# Tuning a nanobody against the GTP-binding protein EngB

The site on EngB, a probable GTP-binding protein from Mesoaciditogaceae, poses a problem of mixed chemistry. Its helices and loops set aromatic rings and a methionine among acidic and basic side chains, so a binder must cover greasy surface without burying unpartnered charges. Nothing here is measured: structures and outcomes alike come from prediction.

Target sequence: MVSMMFVKKVELDVDAHRPEAFPEPLEGEIIFAGRSNVGKSSLLNAVFGKEMARTSSEPGKTRSLLFFKVNDLYYFIDFPGYGYAKTSKVERMKWQSLIDAYFSAKRQINAIVLLIDSRIPDQRSDLEAFDFFKNMGDVLLVLTKTDKLKNAEIEKKIKIVEKDFWGARKILPVSVLRKDGLKDLDGALEEFLKS

Starting nanobody: DVQLQESGGGLVQAGGSLRLSCAASGSVDNIIAMGWWRQAPGKEREFVARIQNLRYTNLADSVKGRFTISIDSAENTLALQMNRLKPEDTAVYYCFAATFTVYWGQGTQVTVSS

Predicted structure:
Amino acid sequence: MVSMMFVKKVELDVDAHRPEAFPEPLEGEIIFAGRSNVGKSSLLNAVFGKEMARTSSEPGKTRSLLFFKVNDLYYFIDFPGYGYAKTSKVERMKWQSLIDAYFSAKRQINAIVLLIDSRIPDQRSDLEAFDFFKNMGDVLLVLTKTDKLKNAEIEKKIKIVEKDFWGARKILPVSVLRKDGLKDLDGALEEFLKS
Amino acid sequence: DVQLQESGGGLVQAGGSLRLSCAASGSVDNIIAMGWWRQAPGKEREFVARIQNLRYTNLADSVKGRFTISIDSAENTLALQMNRLKPEDTAVYYCFAATFTVYWGQGTQVTVSS
């Protein structure tokens, strides 16, 4: 049986540093968000099946929204990472202003993929981000870096996330390194875009 | 700041219908999404329905096909039409409005008897 990836075509359409650069909406959009260094770029590259999203050793450097056009019909939007303590107050305000402008731009938000490091699933910044996102759209929680945990630990962390992130539409453990959970993620993304 | 007032709750027999309303006032132009969560006794709050940007609706799987969320532009209110109600729908229903802060109403009780 051949497992079909949902993403068959992807291109970086716009690197938006300001709201005026946001492209016209397409058939639907999925947001990818998470703390700096949570593995978001690696997850996106795995979802795309190729190296499109930049990985960086310096957290907090990106302050733009990357609009990846998927299958000529959808945007997957890479949000800047949050929670980097060395980010200046001015840069944090620019980040919030850009994110606020996106949510005010009357776009169809099919899902918000919020990445949580499975090793530390109860960080305050993740809970605050979740509280913000859960009322803006359906949130899919992706627990990253599960390859760093034993199976029993993964089950325990999932129970913590279920309790602390109450109201998430779906919770998926994923390891990009081991390629665990990527098929389930791919199916969930397709489901949100077609529903 | 946004102020929310829910209305329309009450007691209804299983299979019946109710229509909840949520009137928003204050800084309503900044609202990005509105909707309802509900809380049954002894349980956590549960998502029910959301409308984002006055257009895009989302409903919890447990209420799809039975509930409809809409905007009543003539009364500047959000409405939740609840049909084919079940005892499991019994809860306090809280209206929310999301700007970059989330505002909540005081809640309205819905009780569905068998």

Numbering runs sequentially along each chain and follows no antibody scheme. Every swap is in the nanobody, and each mutant is compared with the parent, the best design so far.

## 1. Tyrosine in place of Gln52

Gln52, in CDR2, hydrogen-bonds to the backbone of target Ile109. After the swap, predicted affinity is lower. No reliable pose emerges; perhaps the rigid ring cannot reproduce the amide's bond.

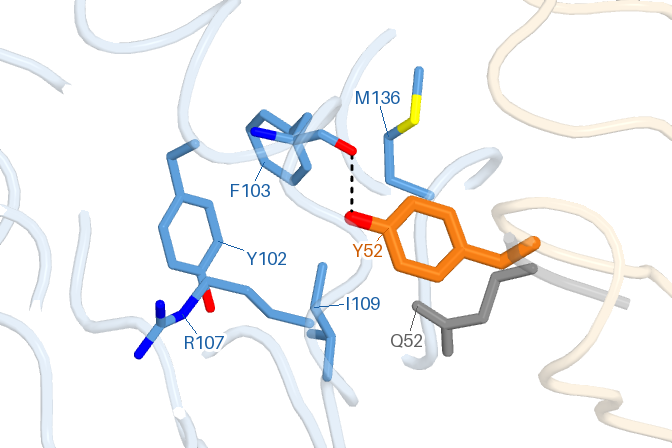
Tyrosine (orange) in place of Gln52 (gray), with target residues including Phe103 and Ile109 in blue. Dashes in these pictures mark polar contacts in a single prediction; some don't hold up in repeat predictions, and the text doesn't count them.

## 2. Swaps at 50, 56, 98 and 102

This mutant has tyrosine in place of Arg50, leucine of Tyr56, isoleucine of Ala98 and proline of Val102. In CDR2, Arg50 bonds to target Lys134's backbone and pairs with Asp138, while Tyr56 lies against target Arg107 and Gln108. In CDR3, Ala98 and Val102 touch target Met136 and Asn135, respectively.

It would seem that these swaps leave computed affinity lower. The pose is uncertain, and no single swap can be blamed.

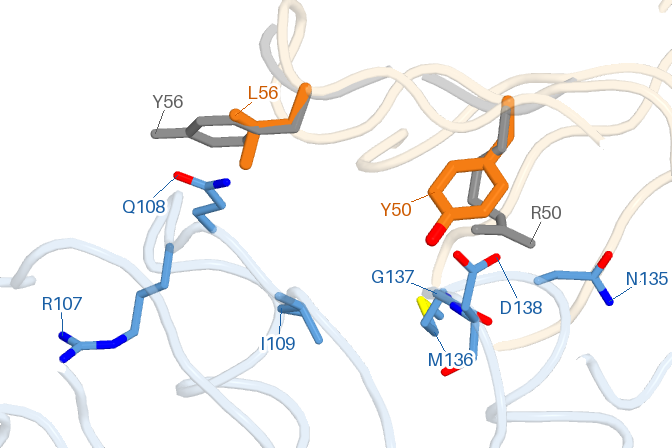
Tyrosine and leucine in place of Arg50 and Tyr56, overlaid on the parent's pose near target Arg107 and Asp138.

## 3. Swaps at 32, 50, 96 and 102

Leucine stands in place of Ile32, lysine of Arg50, valine of Phe96 and threonine of Val102. Ile32, in CDR1, touches target Phe103 and Met136, Arg50 pairs with target Asp138, and the other two meet target Asn135. The set is expected to lower affinity. Without a dependable pose, the cause stays open.

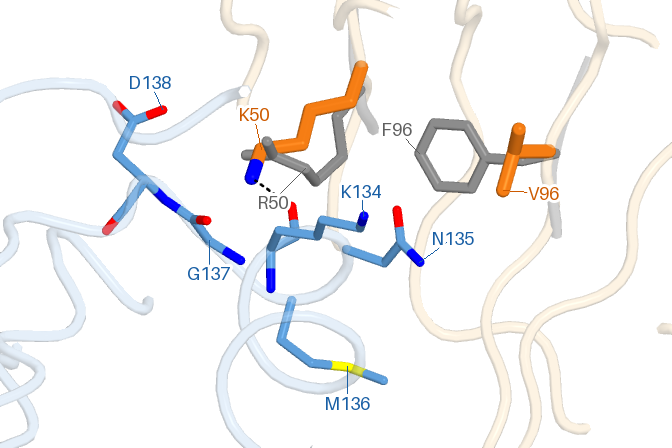
Lysine and valine in place of Arg50 and Phe96, near target Asn135 and Asp138.

## 4. Arginine in place of Tyr56

Consider Tyr56 alone, resting on target Arg107 and Gln108. Arginine here hurts predicted binding. Its placement is unclear, but target Lys106 and Arg107 may repel the added charge.

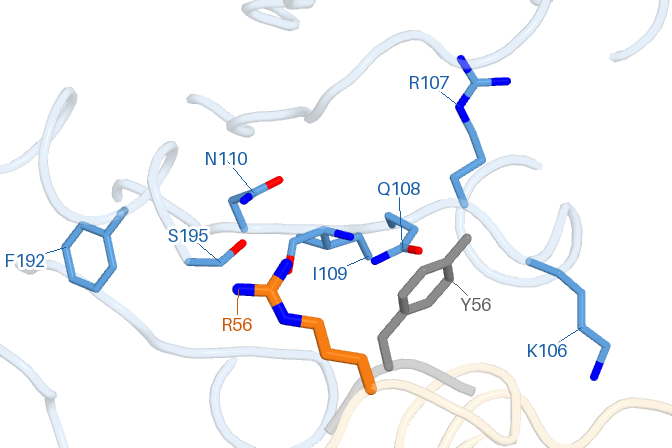
Arginine in place of Tyr56, near target Lys106, Arg107 and Gln108.

## 5. Histidine in place of Asn58

Asn58, in CDR2, grazes target Asp138. After the swap, modelled affinity is about the same, and the parent stays. Histidine only brushes target Ile109 and Asp138, apparently adding little.

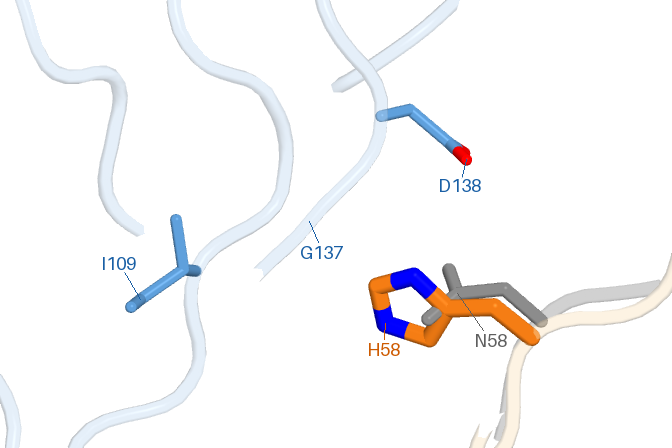
Histidine in place of Asn58, near target Ile109 and Asp138.

## 6. Aspartate in place of Arg55

Arg55, in CDR2, has no lasting target contact. Reversing its charge would seem to leave predicted affinity higher, and this mutant becomes the parent.

Asp55 forms a salt bridge with target Lys106, plausibly turning repulsion into attraction. The pose shifts: binder Ile32 trades target Phe103 for Phe132, and binder Ala33 and Arg50 gain contact with target Met136.

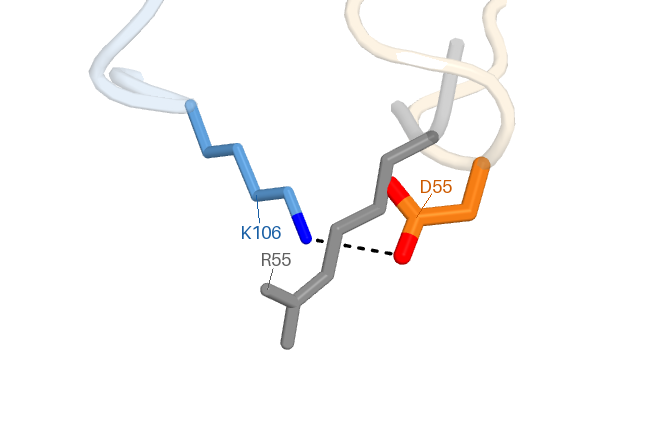
Aspartate in place of Arg55 near target Lys106, with the old binder overlaid on the new pose.

## 7. Phenylalanine in place of Arg50

Arg50 now lies against target Met136 and bonds to its backbone. Phenylalanine is expected to lower affinity sharply. No convincing pose results, possibly because the ring lacks arginine's flexible reach and polar tip.

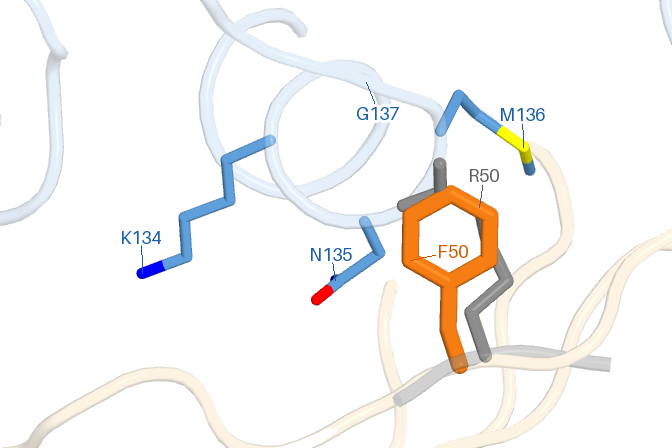
Phenylalanine in place of Arg50, near target Asn135 and Met136.

## 8. Isoleucine in place of Gln52

Take Gln52, now bonded to the backbone of target Phe103. Isoleucine weakens modelled binding. It nestles against target Phe103 and Met136 but cannot hydrogen-bond, and binder Tyr56 loses its hold on target Lys106 and Arg107. As with tyrosine, the amide appears to be missed.

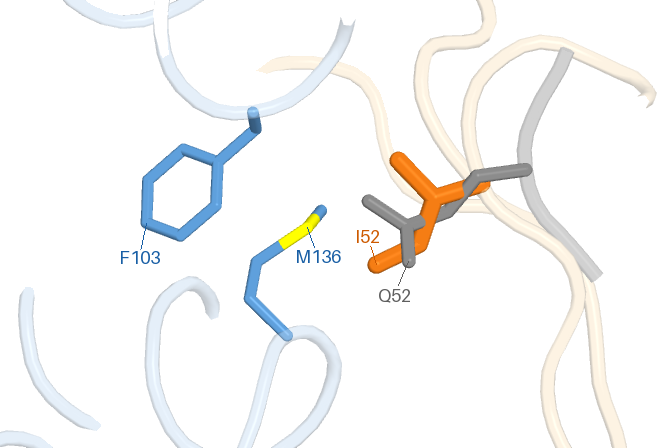
Isoleucine in place of Gln52, near target Phe103 and Met136.

## 9. Lysine in place of Ala98

Ala98 lightly touches target Phe132 and Met136. After the swap, predicted affinity is far lower. The pose is unresolved; a long, charged chain probably fits poorly against this hydrophobic pair.

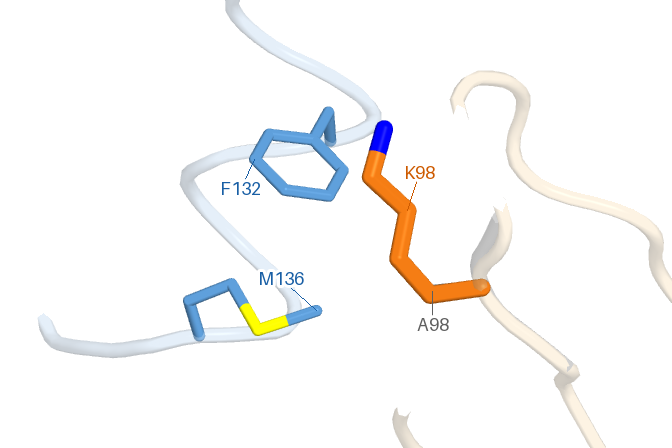
Lysine in place of Ala98, overlaid on the parent's pose near target Phe132 and Met136.

## 10. Phenylalanine in place of Asp55

Asp55 pairs with target Lys106. It would seem that phenylalanine leaves computed affinity lower. The ring finds no steady partner, and several contacts revert to the starting arrangement, suggesting that the bridge supports the shifted pose.

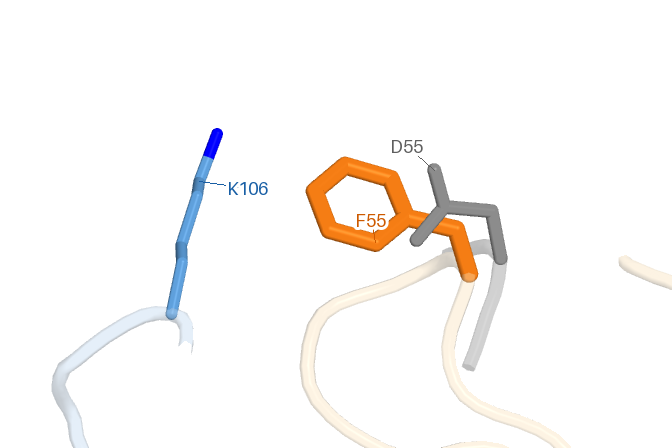
Phenylalanine in place of Asp55 near target Lys106, with the old binder overlaid on the new pose.

## 11. Leucine in place of Ile32

Ile32 sits against target Phe132 and Met136. Leucine is expected to raise affinity and is carried forward. It keeps both contacts and reaches target Asp100, while binder Gln52 gains target Met136. Branching farther from the backbone may suit this surface. The same swap appears in mutant 3, so a group's result need not describe each member.

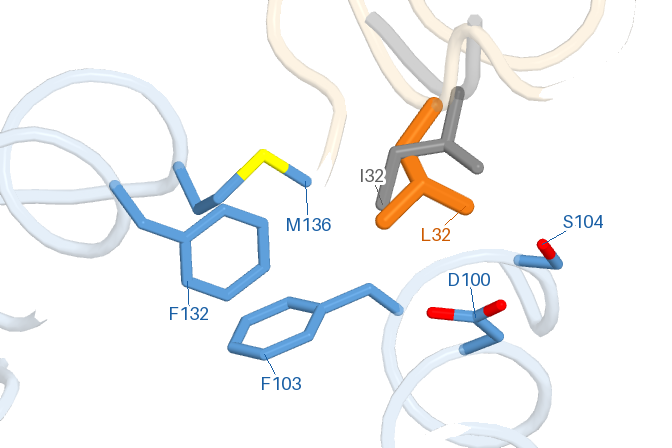
Leucine in place of Ile32, near target Asp100, Phe132 and Met136.

## 12. Leucine in place of Arg50

Turn to Arg50, which still rests on target Met136 but has lost the backbone bond. Leucine badly hurts predicted binding and leaves no trustworthy pose. Hydrophobic bulk alone seems insufficient.

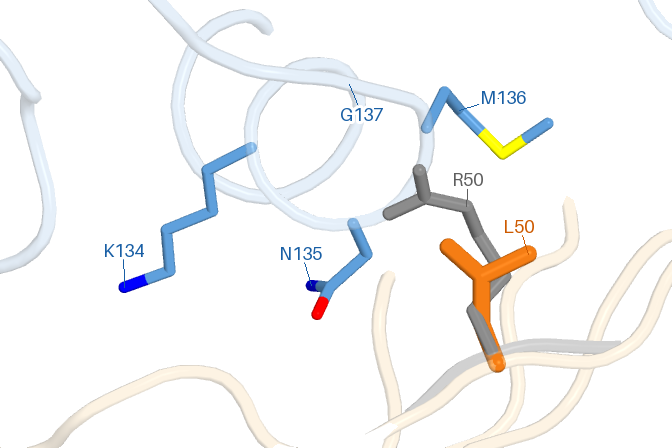
Leucine in place of Arg50, overlaid on the parent's pose near target Met136.

## 13. Glutamate in place of Asp55

Asp55 bridges to target Lys106, and glutamate is one methylene longer. After the swap, modelled affinity is much lower. Glu55 merely skims the lysine, and binder Leu32 slides from target Asp100 and Phe132 to Phe103 and Ser104. The charge's exact position likely matters.

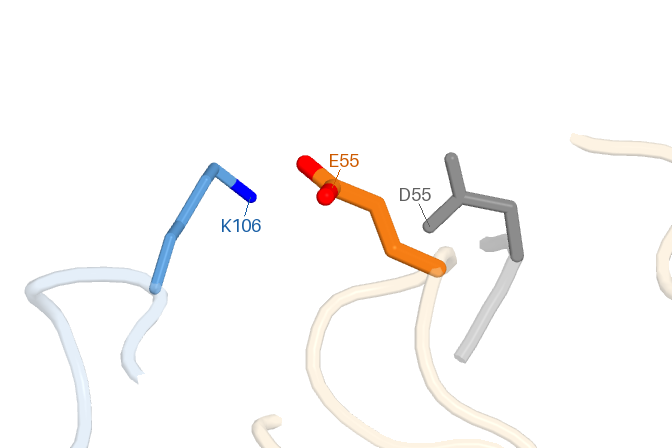
Glutamate in place of Asp55 near target Lys106, with the old binder overlaid on the new pose.

## 14. Tryptophan in place of Asp55

A large ring replaces the partner of target Lys106. This would seem to leave predicted affinity lower. Trp55 leans on target Gln108, and binder Leu32 again loses target Asp100 and Phe132, probably following the lost bridge. The contacts do not explain why glutamate fares worse.

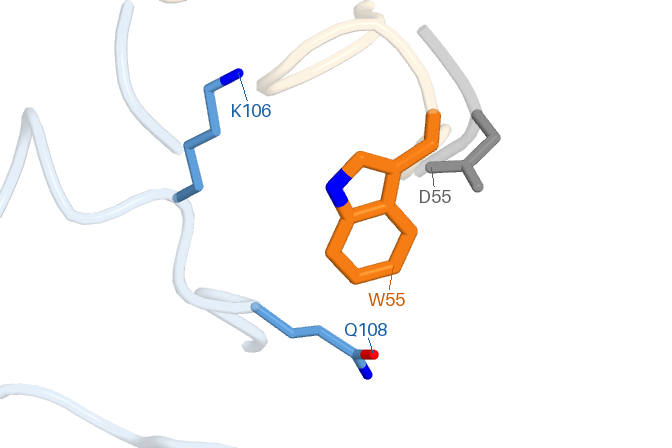
Tryptophan in place of Asp55 near target Lys106 and Gln108, with the old binder overlaid on the new pose.

## 15. Serine in place of Arg50

Arg50 lies against target Met136. Serine is expected to lower affinity greatly. No clear pose forms, and a short polar group seems no substitute either, although arginine's modest contact does not fully explain such sensitivity.

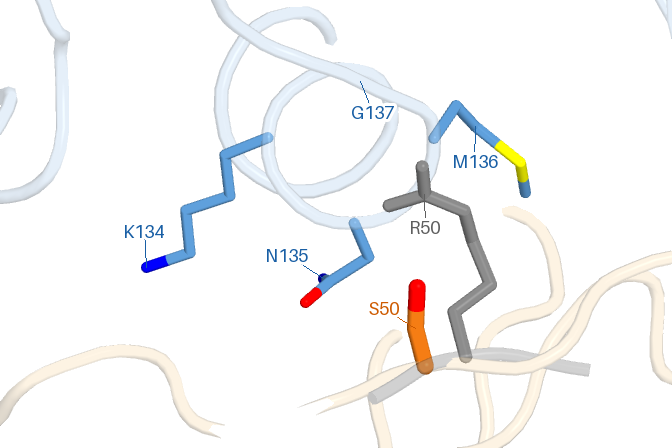
Serine in place of Arg50, near target Asn135 and Met136.

## 16. Swaps at 50, 55, 99 and 102

Consider serine in place of Arg50, glutamate of Asp55, tyrosine of Thr99 and histidine of Val102. The old residues meet target Met136, Lys106, Phe132 (faintly) and Asp131, respectively. The set severely hurts computed binding, with no settled pose. The first two swaps could account for this, so the CDR3 pair cannot be judged.

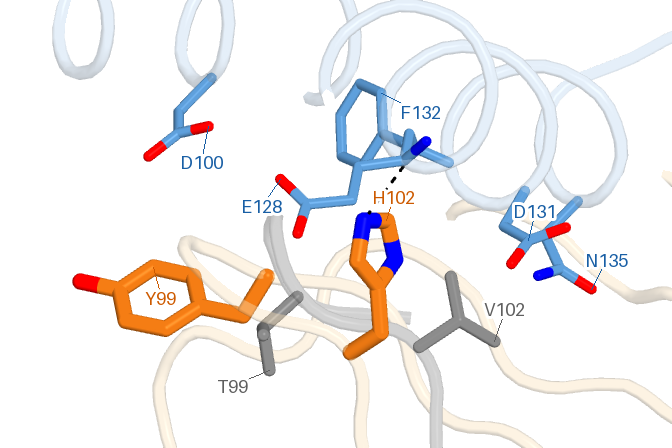
Tyrosine and histidine in place of Thr99 and Val102, near target Asp131 and Phe132.

## 17. Tryptophan in place of Phe100

Phe100, in CDR3, touches target Trp95, Gln96, Ile99, Asp100 and Phe132. After the swap, predicted affinity is higher, giving a new parent. Trp100 keeps target Trp95 and Phe132 and exchanges the others for Glu128, Ala129 and Phe133. The larger indole probably fills this aromatic patch better.

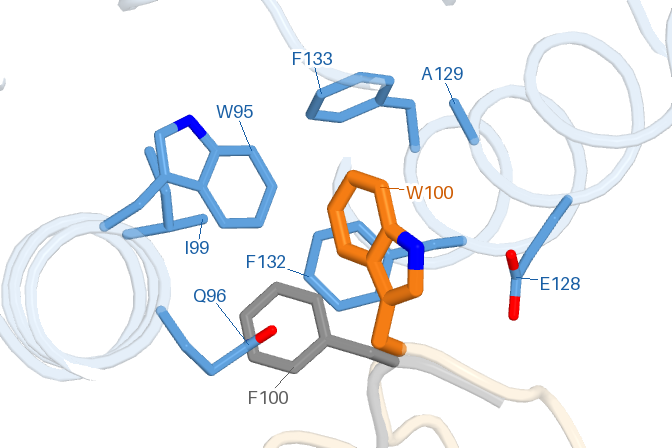
Tryptophan in place of Phe100, near target Trp95, Phe132 and Phe133.

## 18. Swaps at 30, 56, 58 and 101

Lysine stands in place of Asn30, asparagine of Tyr56, arginine of Asn58 and proline of Thr101. Neither old asparagine has a steady partner, Tyr56 engages target Lys106 and Arg107, and Thr101 grazes target Glu128. It would seem that the set leaves modelled affinity higher, and all four are kept.

Arg58 pairs with target Asp138, despite the nearby positive Arg169. Pro101 rests on target Glu128, to which binder Trp100 now hydrogen-bonds. Lys30 and Asn56 make no lasting contact. The new bridge and a stiffer CDR3 may both help, but no swap is isolated.

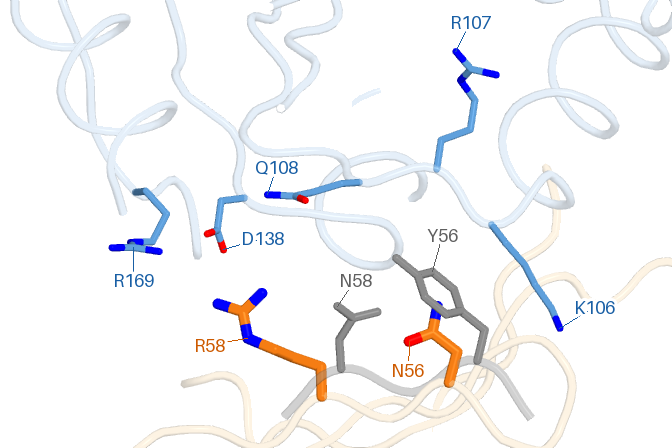
Asparagine and arginine in place of Tyr56 and Asn58, near target Lys106, Asp138 and Arg169.

## What this target wants

Mutant 18 is the best design, with a confidently modelled interface and far better predicted binding than the start. It carries Lys30, Leu32, Asp55, Asn56, Arg58, Trp100 and Pro101.

Final sequence: DVQLQESGGGLVQAGGSLRLSCAASGSVDKILAMGWWRQAPGKEREFVARIQNLDNTRLADSVKGRFTISIDSAENTLALQMNRLKPEDTAVYYCFAATWPVYWGQGTQVTVSS

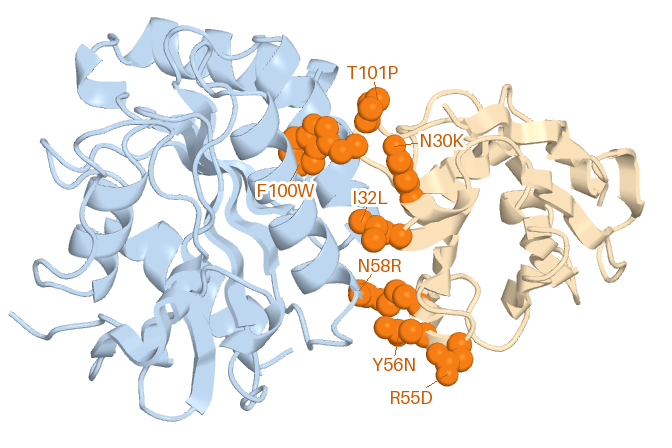
The final complex, with the target pale blue, the binder pale orange and changed side chains as orange spheres.

The predictions favor hydrophobic cover: leucine at binder position 32 over target Phe132 and Met136, and tryptophan at 100 against the aromatic patch. Framework Trp37 and Trp104 extend the interface across target Asn135 and Trp166.

Around this core, they favor the binder's Arg50, the backbone-binding amide of Gln52 and the short acid Asp55, although its bridge to target Lys106 is not among the final model's steady contacts. Binder Arg58 and Pro101 are favored only as part of a group.

The swaps to avoid are aromatic, aliphatic or small residues at 50, tyrosine or isoleucine at 52, a longer acid or a ring at 55, and positive charge at 56 or 98.